Minibinder edits against a Methanomicrobiales thioredoxin

The binder covers a largely hydrophobic surface on the thiol reductase thioredoxin from Methanomicrobiales. A strand leads into a loop bearing an exposed phenylalanine, then into a helix that begins with nonpolar residues and continues with charged ones. Aromatic side chains from another helix border the patch.

Target sequence: MDETTIVEDLTDSTWETRIERGELPSIVMFHSPTCPFCKQIEPYFRDFSGEYAGRILFARLDVSTNPWTVERYAVRQTPTFKFFCSGKPVQELVGAAFPALLKKNIDEFLKHGEGCARSSSEIDYEITGYA

Starting binder sequence: QYNVKELFKQYTKYSPKEFAIIIALSVLDFGIPLSKEDIKFLMYVLRNSDFDEEAKEIYKRLEKKLKQQ

The two are predicted to dock like this:
Amino acid sequence: MDETTIVEDLTDSTWETRIERGELPSIVMFHSPTCPFCKQIEPYFRDFSGEYAGRILFARLDVSTNPWTVERYAVRQTPTFKFFCSGKPVQELVGAAFPALLKKNIDEFLKHGEGCARSSSEIDYEITGYA
Amino acid sequence: QYNVKELFKQYTKYSPKEFAIIIALSVLDFGIPLSKEDIKFLMYVLRNSDFDEEAKEIYKRLEKKLKQQ
């Protein structure tokens, strides 16, 4: 089995094309190069990118160099994982991410994401809390 | 560092048992380091919830991990 780990590095300039205009469900890790928790979770995030290849676009965005996107989505902590359905944020994990929790949220996202993928009008998941 | 008790307050989507299992599996299957106190807290939550066969198995694995720490 060939394990492909593809995590795209996004910037303020590529965000619209890759996330807002993208038709795949996507998960974006908002991170900082100096964030210890980001470094701890990143290998698992990359492993998941291979596990869910073709079904979810996995990406990350450096909060220290991309202030426009950070402000647009009100990201206040790293790591923050935001889940996008047809360019709209529908779920998030803020501040602390355990690999099993991240995996459970990914599976739940996909389980309900058939109404999300490619069609954009699904609201089964709501962002329930920032903290 | 993580504050496990505060996470239980923030993630009300899951029952205490479900969330304890999620965090425990991160420690046991993914190797995430937690303090002895946090591991003991997970064990407490498991034992004081529906302590079925799944919860008992995870409790035993945490107990072994705690002794090795």
């Amino acid at each position: 089995m060939d394990e492909t780990t593809i995590v795209e590095d996004l910037t303020d300039s590529t965000w619209e094309t890759r996330i807002e205009r993208g038709e795949l469900p996507s998960i974006v890790m908002f991170h900082s190069p100096t964030c210890p928790f980001c470094k701890q979770i990143e290998p698992y995030f990359r492993d998941f990118s291979g596990e869910y290849a073709g079904r979810i676009l996995f990406a990350r965005l450096d909060v220290s160099t991309n202030p426009w996107t950070v402000e647009r989505y009100a990201v206040r902590q790293t790591p923050t994982f935001k889940f996008f359905c047809s360019g709209k944020p529908v779920q998030e994990l803020v501040g602390a991410a355990f690999p099993a929790l991240l995996k459970k949220n990914i599976d739940e996202f996909l389980k309900h994401g058939e109404g999300c993928a490619r069609s954009s009008s699904e609201i089964d998941y709501e962002i329930t809390g920032y903290a | 560092q993580y504050n496990v008790k505060e996470l239980f307050k923030q993630y009300t989507k899951y029952s205490p048992k479900e969330f304890a299992i999620i965090i425990a599996l991160s420690v046991l299957d993914f190797g995430i380091p937690l303090s002895k106190e946090d591991i003991k807290f997970l064990m407490y939550v498991l034992r004081n919830s529906d302590f079925d066969e799944e919860a008992k198995e995870i409790y035993k694995r945490l107990e072994k991990k705690l002794k090795q720490q």

In the starting model, binder Tyr2, Leu7, Ile23, Ser26, Ile32 and Leu34 gather around target Phe98. Binder Phe30 lies against target Tyr44, Phe48, Pro99 and Ala100, while binder Tyr11, Tyr14, Phe19 and Ile22 cover target Leu101.

All structures and binding changes here are computed predictions, not measurements. Each trial edits the incumbent, the best design so far, and is compared with it. Edits always refer to the binder.

Trial 1. With p.Gln10Phe and p.Ile32Asn, predicted affinity falls sharply. Binder Gln10 has no steady target contact, whereas loop residue Ile32 rests against target Gln40, Tyr44, Phe98 and Pro99. A polar amide probably suits that mostly nonpolar patch poorly, but the variant cannot be placed reliably and neither edit is isolated.

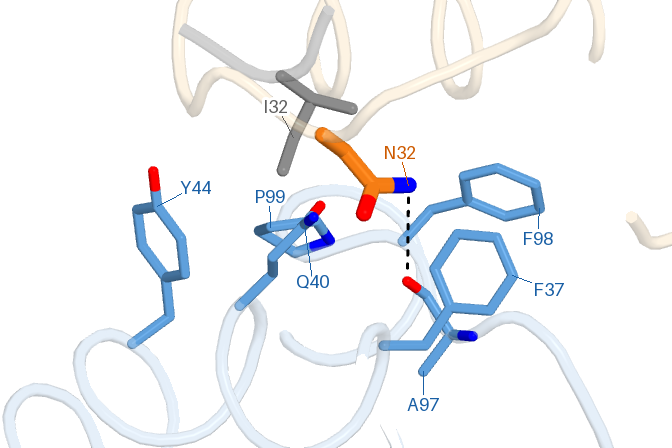
The p.Ile32Asn site, with the old side chain gray, the new one orange, and target residues including Tyr44, Phe98 and Pro99 blue. In every panel, a dashed line is a polar contact in that particular model; the description keeps to bonds found in a majority of the models.

Trial 2. The pair p.Gln1Met and p.Phe30Met is strongly disfavored by the calculation. Binder Gln1 only grazes target Phe37, but Phe30, on helix 2, fits against target Tyr44, Phe48, Pro99 and Ala100. Flexible methionine may be a poor substitute for a flat ring there, although no dependable pose shows what it does.

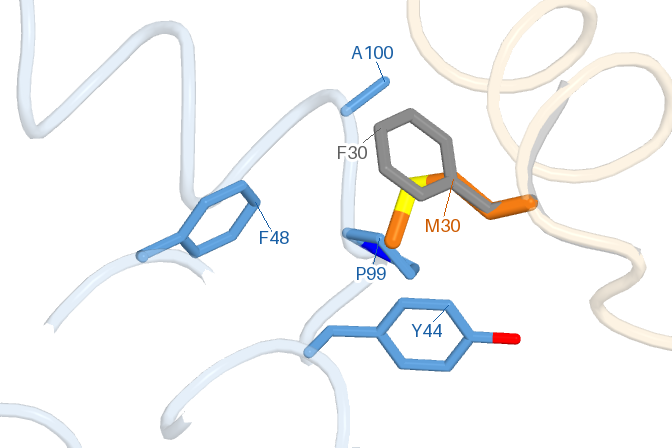
The p.Phe30Met edit beside target Tyr44, Phe48, Pro99 and Ala100, with the variant laid onto the earlier pose.

Trial 3. Combining p.Leu7Val with p.Phe30Ile is predicted to be very damaging. Valine shortens a helix 1 side chain that touches target Phe98, and isoleucine removes the ring beside target Tyr44 and Phe48. Both are beta-branched and generally less comfortable in helices, so packing or folding could suffer. The variant's placement is uncertain.

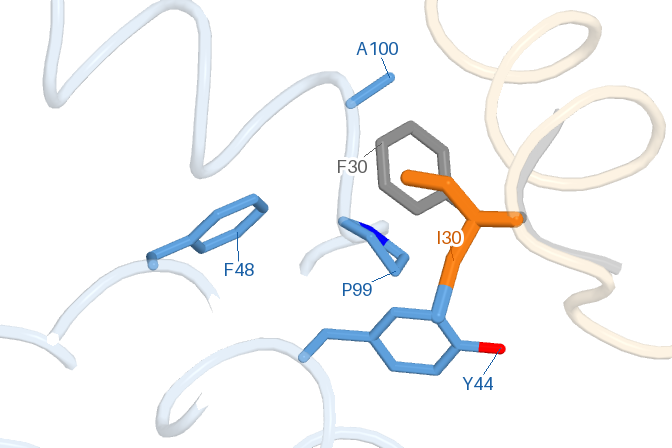
The p.Phe30Ile edit with target Tyr44, Phe48, Pro99 and Ala100.

Trial 4. For p.Tyr14Val with p.Ile32His, the predicted effect is negative, and the starting design remains the incumbent. Binder loop residue Tyr14 lies along target Leu101, Lys104 and Glu108 and hydrogen-bonds to the glutamate. Valine lacks its reach and hydroxyl, while histidine adds polarity near target Phe98. Either could matter, and no trustworthy pose separates them.

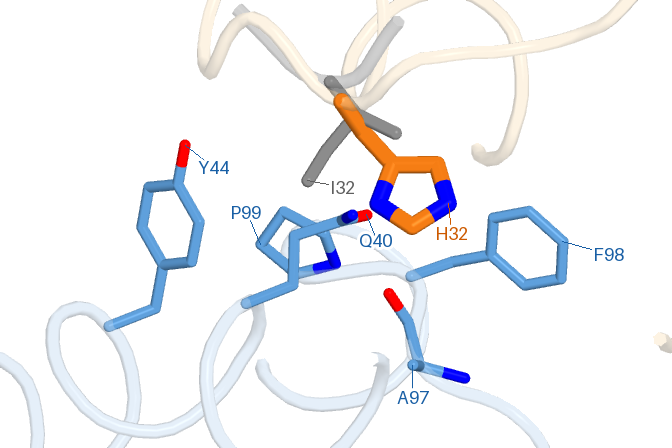
The p.Ile32His edit near target Gln40, Tyr44, Phe98 and Pro99.

Trial 5. With p.Ser26Asp and p.Leu34Phe, predicted affinity rises, and both edits enter the incumbent. On binder helix 2, Ser26 hydrogen-bonds to the backbone of target Ala100; Asp26 also reaches that of Leu101. Backbone NH groups at the start of a helix are natural partners for a carboxylate, which may explain the gain. Binder Phe34 keeps the leucine's contact with target Phe98, while binder Ile32 loses touch with target Tyr44. This trial cannot divide the credit.

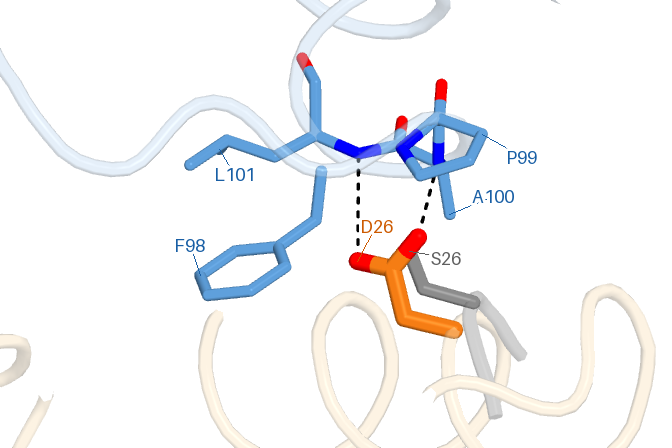
The p.Ser26Asp edit beside target Phe98, Pro99, Ala100 and Leu101.

Trial 6. The edit p.Glu53Asp is predicted to be tolerated, with essentially no change, and is not carried forward. Neither acid at this helix 4 position makes steady contact with the target, and the charge is preserved.

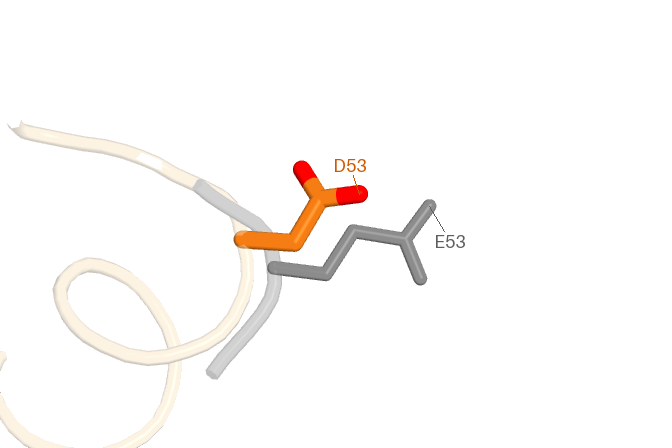
The p.Glu53Asp edit, with no target residue close enough to draw.

Trial 7. Together, p.Lys13Glu and p.Asp26Glu lower predicted affinity. Binder loop residue Lys13 hydrogen-bonds to target Asn105 and forms a salt bridge with Glu108; glutamate does neither. Binder Tyr14 also loses target Glu108, and binder Phe19 loses target Leu101. Since Glu26 retains the aspartate's backbone hydrogen bonds, the charge reversal is the likelier cause.

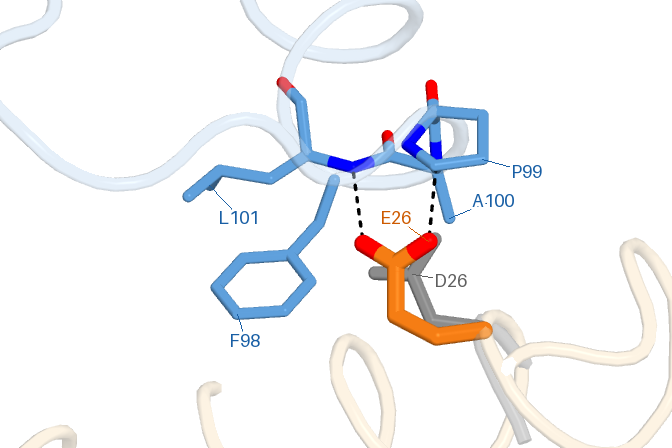
The p.Asp26Glu edit with target Phe98, Pro99, Ala100 and Leu101.

Trial 8. The predicted effect of p.Gln1Met plus p.Tyr14Lys is strongly negative. Binder Met1 finds no steady partner, and Lys14 merely brushes target Lys104, giving up the tyrosine's packing and hydrogen bond. The salt bridge to target Glu108 and some packing on Leu93 and Leu101 also go, despite new contacts with target Gln40 and Phe48. Replacing a ring with a positive charge beside a target lysine plausibly unsettles this edge.

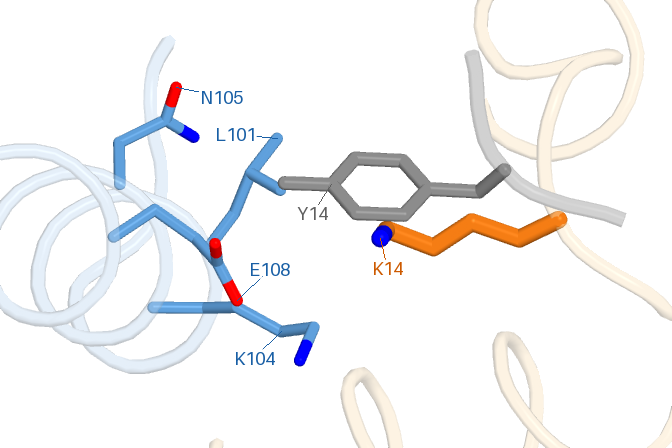
The p.Tyr14Lys edit near target Leu101, Lys104, Asn105 and Glu108.

Trial 9. Introducing p.Asp26Phe and p.Ile32Phe makes predicted affinity fall steeply. A phenyl ring cannot reproduce the aspartate's hydrogen bonds to the target backbone, and the added bulk may crowd target Phe98 and Pro99. Without a reliable pose, both explanations remain tentative.

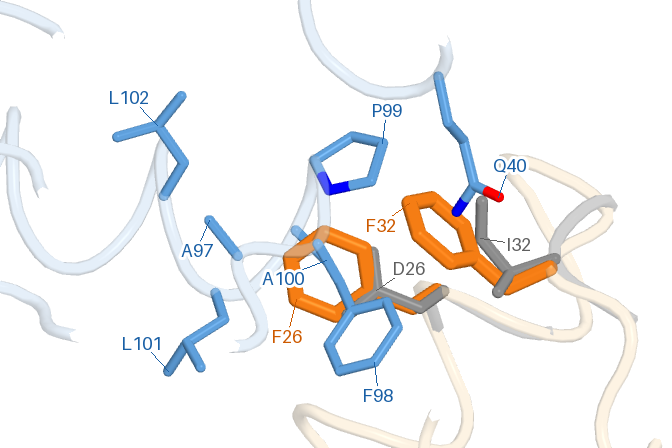
The p.Asp26Phe and p.Ile32Phe edits around target Phe98, Pro99 and Ala100, with the variant laid onto the earlier pose.

Trial 10. On its own, p.Phe19Met is favored by the calculation and joins the incumbent. Binder Phe19, on helix 2, touches target Leu101, whereas methionine has no steady target contact. Elsewhere, binder Phe30 gains packing against target Phe48. The helix may settle differently, but the contacts do not clearly explain the improvement.

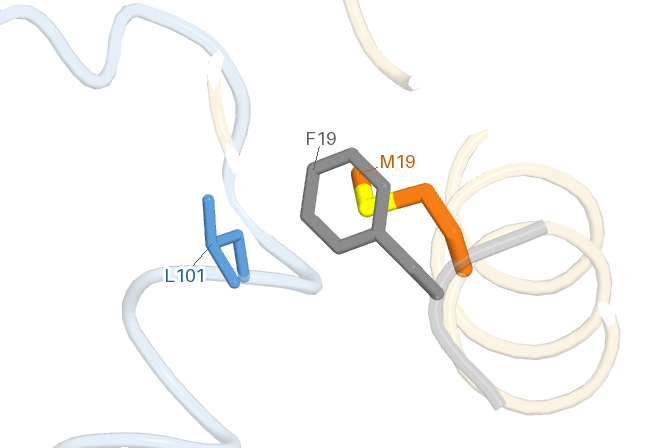
The p.Phe19Met edit and target Leu101.

Trial 11. The combination of p.Tyr2Val and p.Phe30Leu is predicted to be severely damaging. It removes the binder's N-terminal ring from target Phe98 and the helix 2 ring from target Tyr44 and Phe48, leaving no credible pose. Methionine, isoleucine and leucine at position 30 all accompany large losses, suggesting a need for an aromatic, though each comes with another edit.

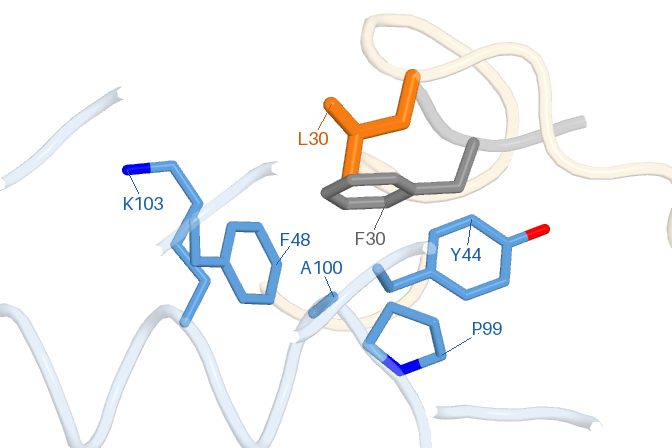
The p.Phe30Leu edit among target Tyr44, Phe48, Pro99, Ala100 and Lys103.

Trial 12. With p.Tyr2Phe and p.Gln10Asn, predicted affinity falls. Binder Phe2 still meets target Phe98, while the shorter Asn10 on helix 1 loses the glutamine's faint contact with target Val94 and Gly95. These small differences leave the cause unclear.

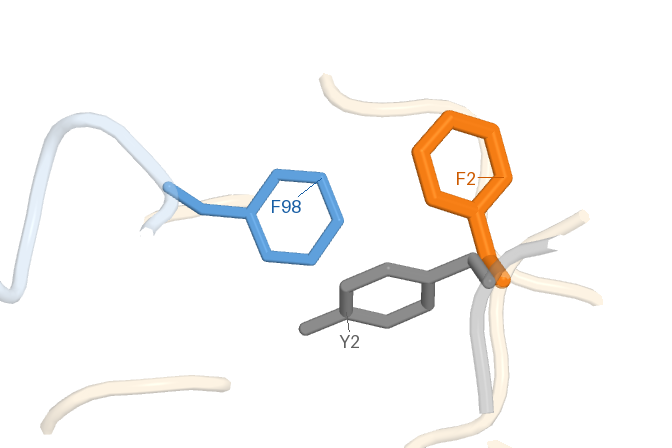
The p.Tyr2Phe edit beside target Phe98, with the old binder laid onto the new pose.

Trial 13. The reversion p.Asp26Ser is heavily disfavored by the calculation. In the incumbent, Asp26 sits against target Phe98 and Ala100 and hydrogen-bonds to the Ala100 backbone; with serine, the binder cannot be placed confidently. This isolates the value of aspartate in the present background, probably because its charge suits the start of the target helix better than a hydroxyl does.

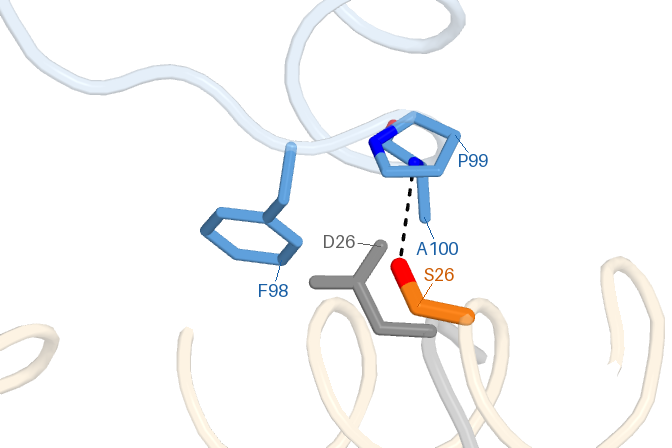
The p.Asp26Ser edit with target Phe98, Pro99 and Ala100.

Trial 14. For p.Asp26Gly with p.Phe30Tyr, the predicted effect is large and negative. Binder Gly26 only skims target Phe98 and Ala100 and loses the hydrogen bond, while Tyr30 keeps most of the phenylalanine's packing. Binder Tyr11 loses target Leu93 and Val94, although binder Tyr2 and Ile22 gain contacts. The missing carboxylate, perhaps with a less stable helix, is the more plausible cause.

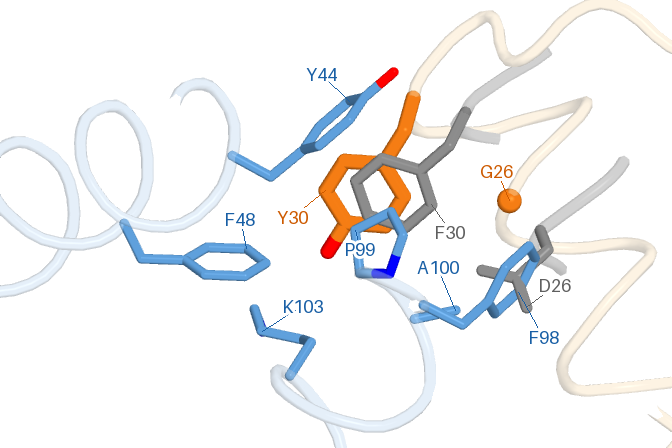
The p.Asp26Gly and p.Phe30Tyr edits near target Tyr44, Phe48, Phe98 and Ala100.

Trial 15. Pairing p.Tyr2Phe with p.Lys13His is predicted to be damaging. Binder Phe2 adds contacts with target Phe37 and Gln40, and His13 meets target Tyr130 in place of the lysine's light touch on Asn105 and Glu108. Binder Ile32 loses target Phe98. Both variants containing Phe2 do worse, hinting that the hydroxyl matters, but neither isolates it.

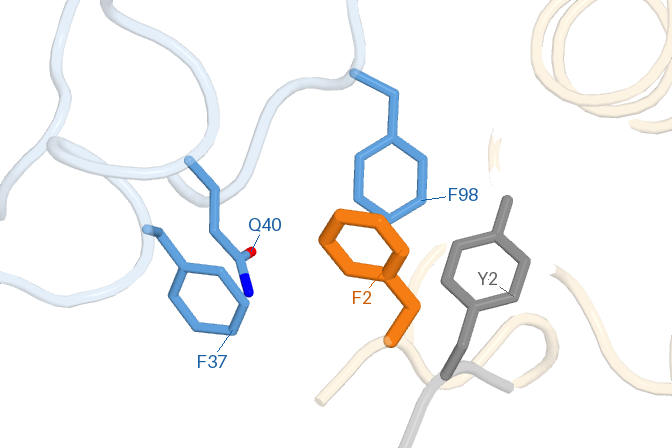
The p.Tyr2Phe edit with target Phe37, Gln40 and Phe98.

Trial 16. Pairing p.Gln10Lys with p.Phe30Tyr is predicted to be advantageous, and both pass into the incumbent. Binder Lys10 rests on target Gly95, which glutamine hardly reaches, perhaps because lysine is longer. Binder Tyr30 preserves the ring's contacts with target Tyr44, Phe48, Pro99 and Ala100. Either edit could supply the gain, but tyrosine's acceptability here points further toward glycine as the problem in trial 14.

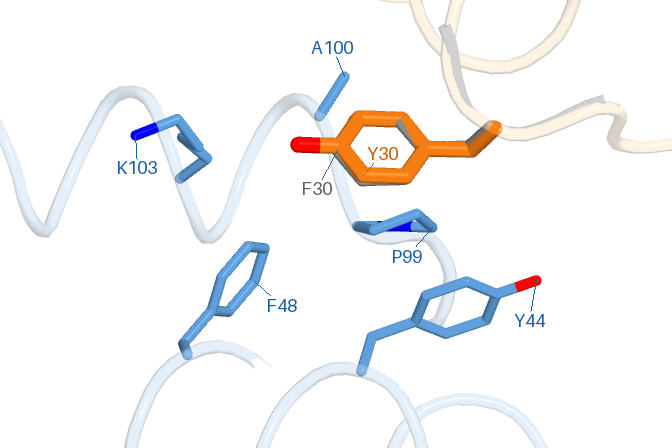
The p.Phe30Tyr edit among target Tyr44, Phe48, Pro99, Ala100 and Lys103.

Trial 17. After p.Ile23Met and p.Lys60Asn, predicted affinity falls a long way. Binder Met23, on helix 2, reaches target Phe98, which the incumbent's isoleucine does not steadily touch. Position 60, on helix 4, stays out of contact. Binder Lys10 loses target Gly95, while binder Tyr14 and Tyr30 gain contacts. These shifts do not account for so large a loss.

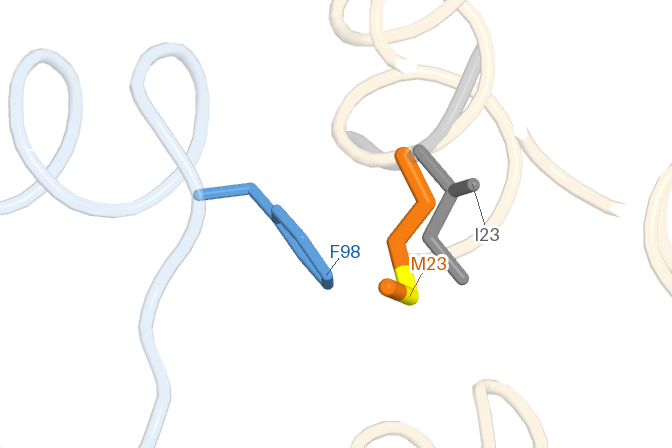
The p.Ile23Met edit and target Phe98.

Trial 18. The edits p.Leu25Lys and p.Asp38Asn are disfavored by the calculation, so the incumbent stands. Binder position 25, on helix 2, just grazes target Ala100 before and after, and position 38, on helix 3, has no steady target contact. Again binder Lys10 loses target Gly95 as binder Tyr14 gains target Glu108. The added net positive charge could contribute, but the contacts give no clear reason.

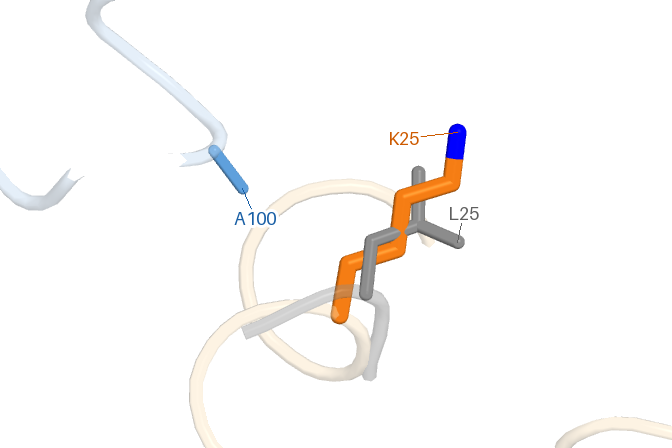
The p.Leu25Lys edit and target Ala100.

The best design overall comes from trial 16 and carries p.Gln10Lys, p.Phe19Met, p.Ser26Asp, p.Phe30Tyr and p.Leu34Phe. Its interface is confidently modelled, and its predicted affinity is far above that of the start.

Final binder sequence: QYNVKELFKKYTKYSPKEMAIIIALDVLDYGIPFSKEDIKFLMYVLRNSDFDEEAKEIYKRLEKKLKQQ

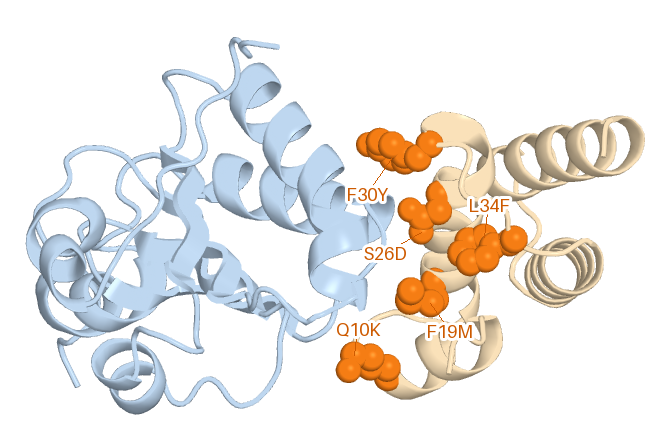
The whole final complex, with the target pale blue, the binder pale orange and side chains that differ from the start as orange spheres.

Against this target, the predictions favor a carboxylate at the start of the helix bearing target Ala100, surrounded by nonpolar packing. Aspartate at binder position 26 has the most direct support: serine is much worse in the improved background, and variants with glycine, phenylalanine or glutamate also lose. Binder position 30 appears to need an aromatic ring, phenylalanine or tyrosine, against target Tyr44, Phe48 and Pro99. Methionine is favored over phenylalanine at position 19 despite making no steady contact.

The favored design encloses target Phe98 with binder Tyr2, Leu7, Ile32 and Phe34, and covers target Leu101 with binder Tyr11, Tyr14 and Ile22. Binder Tyr11 also hydrogen-bonds to the target backbone from Val94 to Ala96, where binder Lys10 rests. On the less certain evidence of paired edits, the predictions argue against polar residues at binder position 32, replacing the tyrosines at 2 and 14, and an acid at 13 near target Glu108.